A lysine on one helix of the target, a bacterial toxin 50 domain-containing protein from Streptobacillus felis, offers a positive charge right beside a patch of hydrophobic side chains. The binder facing it is a 118-residue nanobody, numbered sequentially rather than by an antibody scheme. All structures and binding effects here are computed, and none has been measured.

Target sequence: MRELSKKEVKIKYSKNEFNKLQKLDNKTKIRKIESVDSLESAKKFFLERVRPETINKMENGAITGVGYNGETYTIRDYSKMGDQPVTIDINGNGFSNNKIKFIKK

Starting nanobody: QVQLQESGGGLVQAGGSLRLSCAASGYTIIIMDMGWYRQAPGKEREFVAAIEHNGRTKYADSVKGRFTISRDNAKNTVYLQMNSLKPEDTAVYYCAAQDLFDRKNPYWGQGTQVTVSS

Backbone model:
Amino acid sequence: MRELSKKEVKIKYSKNEFNKLQKLDNKTKIRKIESVDSLESAKKFFLERVRPETINKMENGAITGVGYNGETYTIRDYSKMGDQPVTIDINGNGFSNNKIKFIKK
Amino acid sequence: QVQLQESGGGLVQAGGSLRLSCAASGYTIIIMDMGWYRQAPGKEREFVAAIEHNGRTKYADSVKGRFTISRDNAKNTVYLQMNSLKPEDTAVYYCAAQDLFDRKNPYWGQGTQVTVSS
Repeated sequence: MRELSKKEVKIKYSKNEFNKLQKLDNKTKIRKIESVDSLESAKKFFLERVRPETINKMENGAITGVGYNGETYTIRDYSKMGDQPVTIDINGNGFSNNKIKFIKK
Repeated sequence: QVQLQESGGGLVQAGGSLRLSCAASGYTIIIMDMGWYRQAPGKEREFVAAIEHNGRTKYADSVKGRFTISRDNAKNTVYLQMNSLKPEDTAVYYCAAQDLFDRKNPYWGQGTQVTVSS
């Protein structure tokens, strides 16, 4: 998905919804989402779940946002990860360094 | 597929005011840094003003105190209020947008002419 709708989607994300994702390498805290365009999938996931006014770009290039239930999302600068998948880290509100890796099909 | 449409340009006498608008379609400006640039005939395009996704603003020295950039995320629109206009402000004004996640691919509008007569 190369663009977002003008209407914002606001998703209150929970540990229960995280646990429905397929595990990566049998690790309970690391899940995967597969798509044709992994960067756009990660951007969509992030933007749907974070309060826009909390979006911040850190000096190291990471982008952070706060979710509607208070959890913090961090999307790492994929340009510094080489061939590693785009990753969103989730912390707070029951999350403890949970990760979603966005895998290109 | 992001389209930027400028409006509000025209002919104005020195000392006058104009308000430029840049309406974005096909993409939300919430995660974009927005800006205005201008180009006079025979000159290179130059920076005028920018407003970040978080509302932080920056201005070229030549327009500080006279121009104000603002954004209305609900209307998906960015504005440039231009006061105390001078003949030197005569140029085509371009809206620009940069996605926070893709710093390589700025989007540009088609431009709007501002002409300041003495």

That lysine is the target's Lys43. At the start it forms a salt bridge with the binder's Asp99, while the binder's Phe101 lies against it and the target's Phe46, Ile63 and Ile75. Each mutant is compared with the parent sequence, meaning the best design so far.

What does Y27W/I30T/D99S do to the starting nanobody?

Result: The modelled interaction gets weaker. In the parent, Tyr27 and Ile30 of CDR1 rest against the target's Glu3 and Pro52, and Asp99 of CDR3 pairs with its Lys43. The mutant cannot be placed reliably. Serine lacks the charge for a salt bridge, a plausible cost, though the other replacements may contribute.

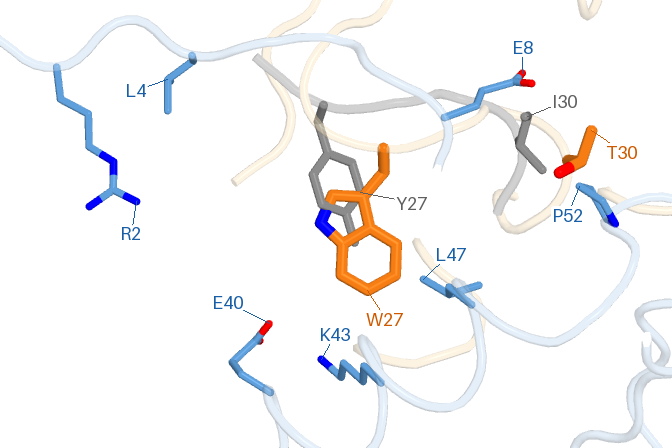
Y27W and I30T near the target's Leu4, Lys43 and Pro52, with old side chains gray, new ones orange and target residues blue. These views use one predicted model apiece and draw its polar contacts as dashes; the text follows the consensus of the predictions, so the two can differ.

How does G26Q/L100I/R103S fare?

Result: It is expected to help, and becomes the parent sequence. In CDR3, Leu100 only grazes the target, whereas Ile100 settles against the target's Ile63 and hydrogen-bonds to Lys57 through its own backbone. Arg103 sits close to that same lysine, so changing it to serine probably relieves repulsion between positive charges. Position 26 in CDR1 stays marginal. The credit cannot be divided among the replacements.

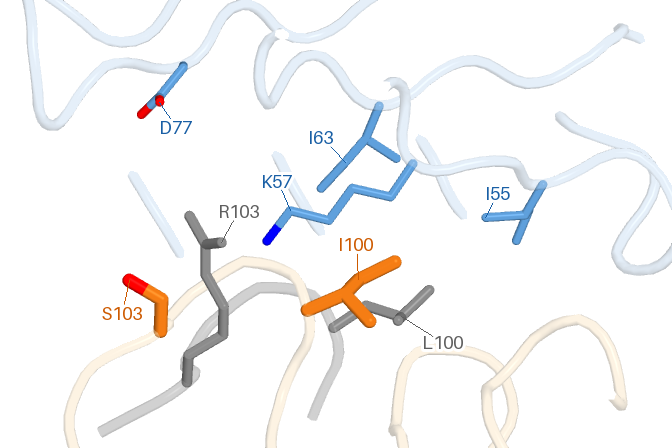
L100I and R103S with the target's Ile55, Lys57, Ile63 and Asp77.

What happens with Q26D/D99T/I100V?

Result: Predicted binding weakens, and the mutant is dropped. Its position on the target is uncertain. Threonine, like serine, cannot reproduce Asp99's salt bridge to the target's Lys43, and valine offers the target's Ile63 less surface than isoleucine does. Either could matter, as could the new charge at position 26.

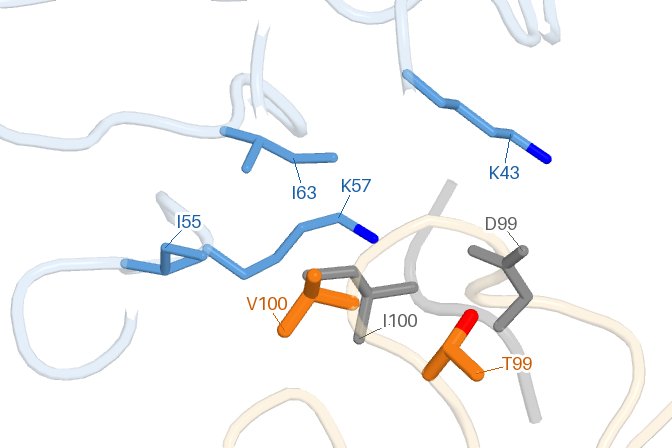
I100V and D99T with the target's Lys43, Lys57 and Ile63.

What is the effect of I100T alone?

Result: The modelled interaction gets much weaker. The parent's Ile100 touches the target's Ile63 and bonds to Lys57, but no dependable arrangement emerges with threonine. Both side chains branch near the backbone, so branching alone is evidently not enough. Threonine is shorter and polar, suggesting that this spot needs hydrophobic bulk.

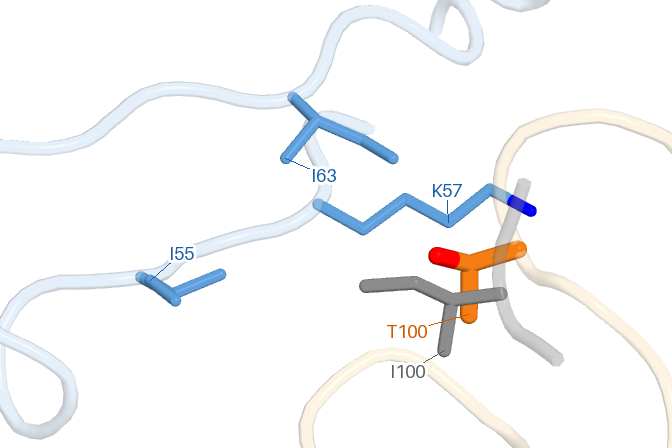
I100T beside the target's Ile55, Lys57 and Ile63.

How does the nanobody respond to I31R/F101W?

Result: This pair is expected to hurt badly. In the parent, Ile31 of CDR1 meets the target's Leu47, while Phe101 nestles among its Lys43, Ile63 and Ile75 and makes a backbone hydrogen bond to Tyr78. The mutant's placement is unresolved. Arginine brings charge to a hydrophobic contact and tryptophan may be too large, but their effects are not separated.

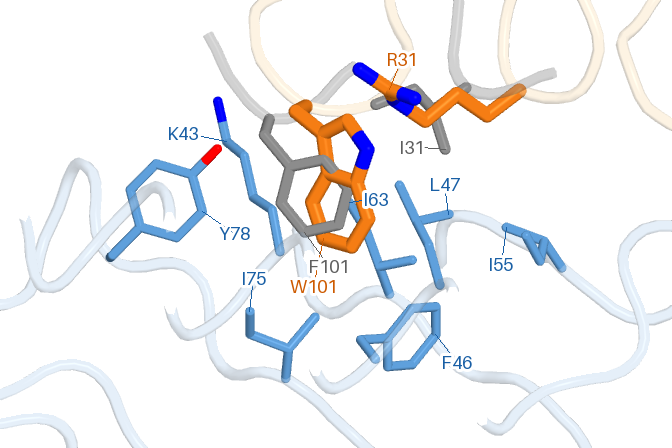
F101W and I31R with the target's Lys43, Phe46, Leu47, Ile63 and Ile75.

What comes of Y27M/I100K?

Result: The computed interaction is far weaker. The parent's Tyr27 leans on the target's Leu4 and hydrogen-bonds to Lys43, a bond methionine is poorly suited to make. Lys100 would put a positive charge by the target's Lys57 and hydrophobic Ile63. With no trustworthy model of the complex, these remain inferences.

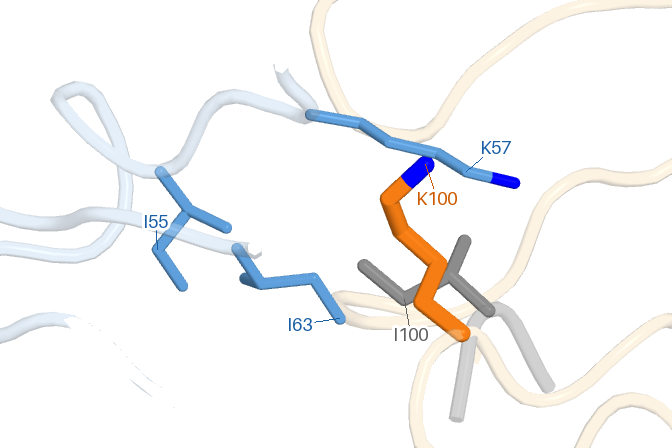
I100K beside the target's Ile55, Lys57 and Ile63.

What does I30V/H53Y change?

Result: The modelled interaction gets stronger, and both replacements enter the parent sequence. His53 in CDR2 only skims the target, whereas Tyr53 lies against the target's Ile55 and Lys57 and hydrogen-bonds to the Lys57 backbone. Val30 has a lighter contact with the target's Pro52 than Ile30 does. The tyrosine, with its broader ring and hydroxyl, is the likelier source of the gain, although it is not tested alone.

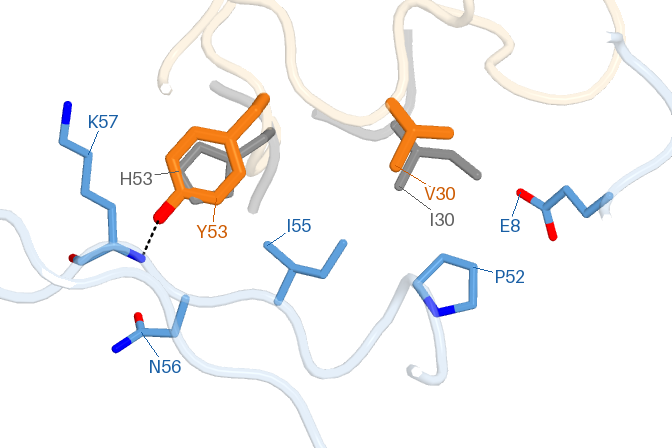
H53Y and I30V with the target's Pro52, Ile55, Asn56 and Lys57.

Where does I31W/Y53S lead?

Result: Predicted binding falls sharply. The mutant has no well-defined position on the target. Serine is probably too short to keep Tyr53's contacts with the target's Ile55 and Lys57, and tryptophan may crowd the place where Ile31 meets the target's Leu47.

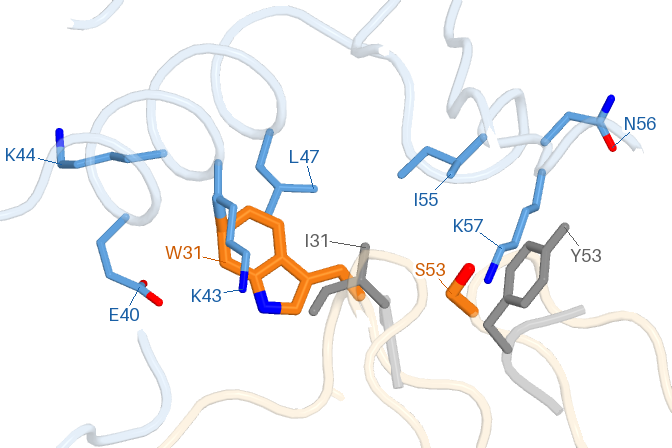
I31W and Y53S with the target's Leu47, Ile55 and Lys57.

What about D102G?

Result: The modelled interaction is essentially unchanged, so the parent stays. Neither aspartate nor glycine at this CDR3 position keeps a lasting contact with the target, which fits the outcome. Elsewhere, the binder's Tyr27 loses touch with the target's Met1, at no evident cost.

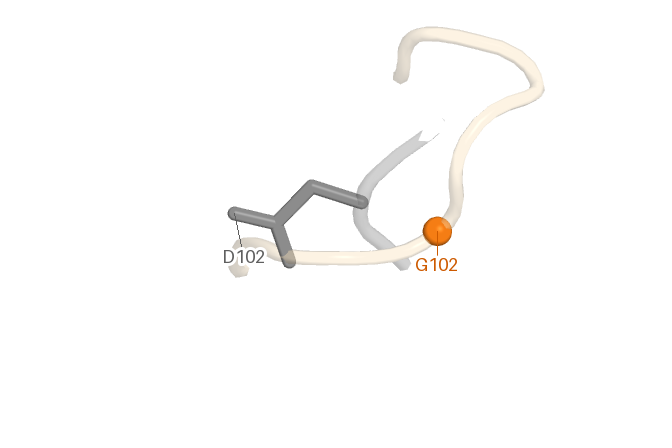
D102G, with no target residue close enough to be drawn.

How does Q26N/F101D compare with the parent?

Result: It is expected to hurt a great deal. The parent's Gln26 makes a backbone-to-backbone hydrogen bond with the target's Glu3, which asparagine could in principle keep. Asp101, however, would bring a charge among the target's Phe46, Ile63 and Ile75. That seems the likelier problem, though the mutant cannot be positioned well enough to tell.

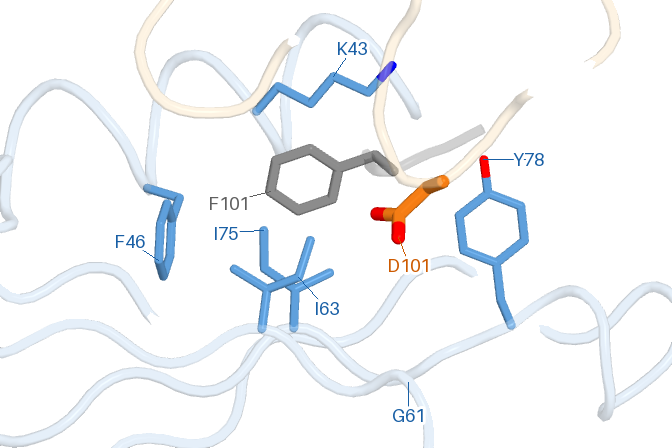
F101D with the target's Lys43, Phe46, Ile63 and Ile75.

What follows from Q26G/S103G/P106T?

Result: Predicted binding stays about level, and the replacements are not kept. Gly26 gives up the backbone bond to the target's Glu3 and just brushes Ser5, while the binder's Tyr27 again leaves the target's Met1. Positions 103 and 106 in CDR3 make no consistent contact before or after. Contacts with the start of the target chain thus appear to count for little in this parent.

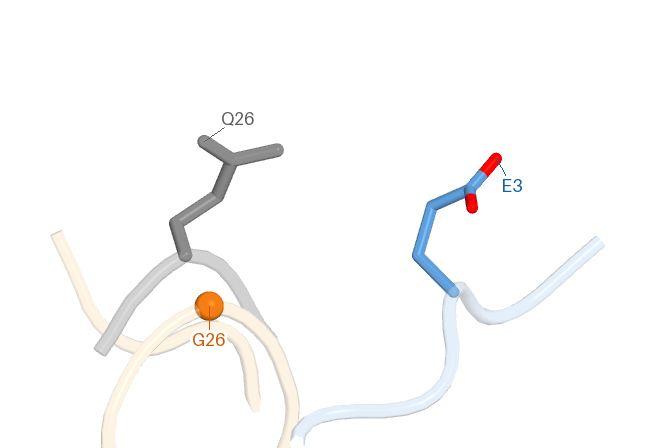
Q26G near the target's Glu3.

What does I31V do on its own?

Result: The modelled interaction strengthens, and Val31 joins the parent sequence. Valine keeps isoleucine's contact with the target's Leu47. The gains appear in CDR3, where Ile100 now also presses against the target's Lys57 and Asp102 reaches its Leu39. A smaller side chain may let the nanobody sit closer, which would fit the results for the bulkier arginine and tryptophan.

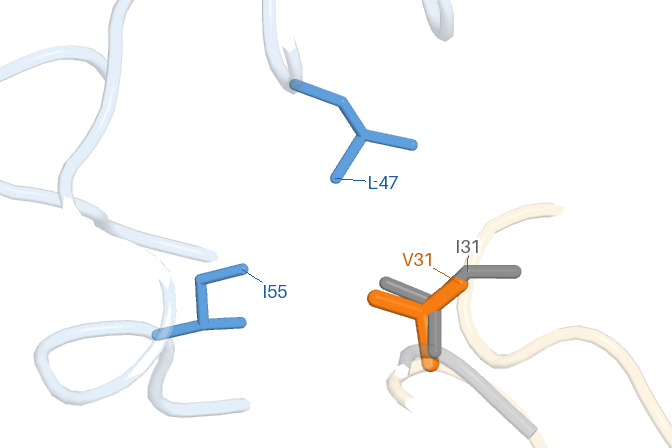
I31V with the target's Leu47 and Ile55.

What is the outcome of F101Y?

Result: The modelled interaction becomes much weaker. Tyr101 retains Phe101's contacts with the target's Lys43, Phe46, Ile63 and Ile75, and the backbone bond to Tyr78. It loses the target's Leu47, and the binder's Asp102 loses Leu39. These modest shifts hardly explain so large a drop. The added hydroxyl may be costly to bury in a hydrophobic pocket.

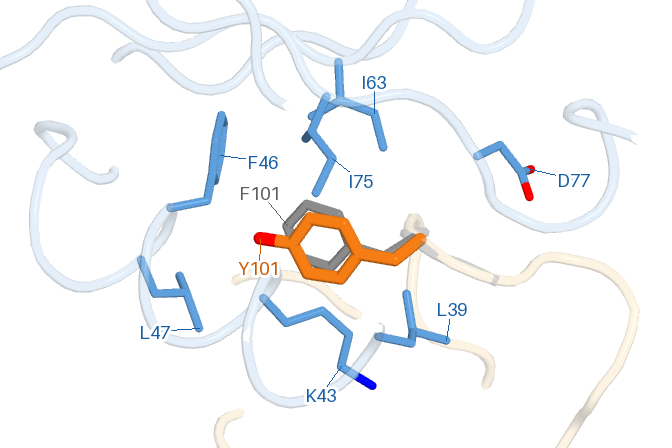
F101Y among the target's Lys43, Phe46, Leu47, Ile63 and Ile75.

How does Q26A/I100K/S103R perform?

Result: The combination is expected to hurt severely. In this parent, Gln26 has no persistent contact, but Ser103 hydrogen-bonds to the target's Asp77 and Ser79, and Ile100 lies against its Lys57 and Ile63. The mutant yields no reliable complex. Lys100 and Arg103 could both repel the target's Lys57, and arginine may not fit where serine bonds.

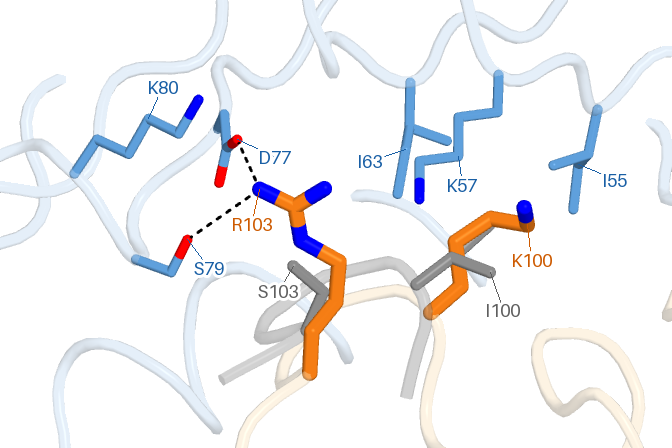
I100K and S103R with the target's Lys57, Ile63, Asp77 and Ser79.

What happens with D33N/F101I?

Result: The computed interaction gets stronger, making this the new parent sequence. Ile101 gives up the target's Phe46 and Leu47 but keeps Lys43, Ile63, Ile75 and the backbone bond to Tyr78. The binder's Thr28 gains contact with the target's Leu4. The pocket apparently needs no aromatic ring, and may prefer a compact, nonpolar side chain. Position 33 in CDR1 stays clear of the target, though removing its charge could contribute indirectly.

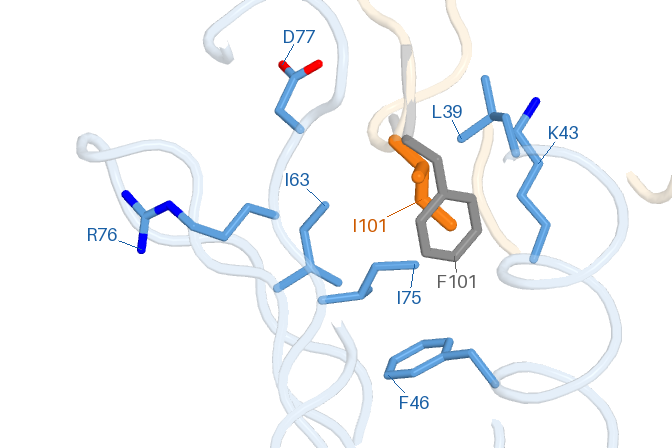
F101I among the target's Lys43, Phe46, Ile63 and Ile75.

What is the effect of V30I/D99K/I100H?

Result: Predicted binding is far weaker, and the parent stays. No credible placement is found. Lys99 would turn the salt bridge with the target's Lys43 into repulsion, and His100 would set a polar ring against its Ile63. Ile30 restores the starting residue opposite the target's Pro52, so it seems the least likely cause.

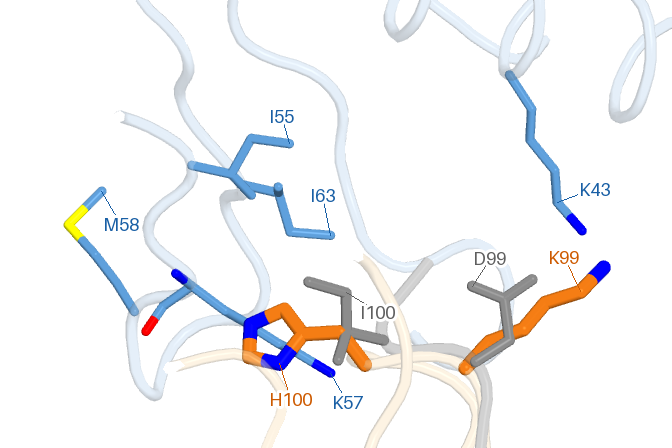
I100H and D99K, laid onto the earlier design's pose, with the target's Lys43, Lys57 and Ile63.

The best design overall carries G26Q/I30V/I31V/D33N/H53Y/L100I/F101I/R103S. Its modelled interaction is far stronger than the starting nanobody's, and its interface is predicted with confidence.

Final nanobody: QVQLQESGGGLVQAGGSLRLSCAASQYTIVVMNMGWYRQAPGKEREFVAAIEYNGRTKYADSVKGRFTISRDNAKNTVYLQMNSLKPEDTAVYYCAAQDIIDSKNPYWGQGTQVTVSS

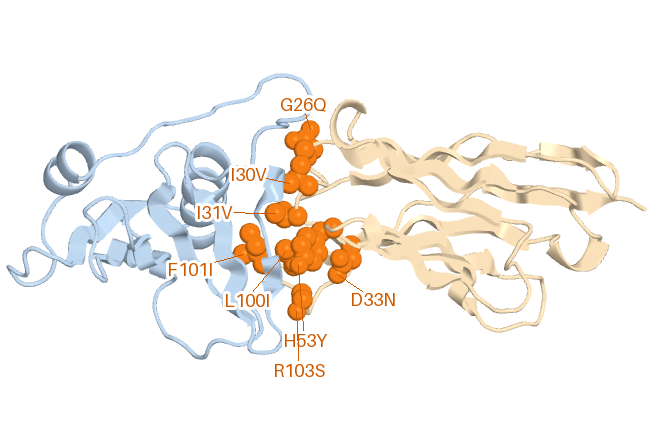
The final complex, with the target pale blue, the binder pale orange and side chains that differ from the start as orange spheres.

The predictions favor a binder whose CDR3 pairs charge with hydrophobic fit. Asp99 supplies the negative partner for the target's Lys43, and every mutant lacking it fares worse, although each carries other replacements too. Ile100 covers the target's Lys57 and Ile63, and Ile101 sits among its Lys43, Ile63 and Ile75, with both anchored by backbone hydrogen bonds. Small, polar Ser103 suits the target's Asp77 and Ser79, though glycine is tolerated in a parent lacking those bonds.

Around this core, the predictions favor compact valines at binder positions 30 and 31, facing the target's Pro52 and Leu47, and a tyrosine at 53 along its Ile55 to Lys57. Binder position 26 appears more forgiving. The features to avoid are polar or charged side chains at 100 and 101, anything larger than phenylalanine at 101, extra bulk at 31, and positive charge near the target's Lys43 or Lys57.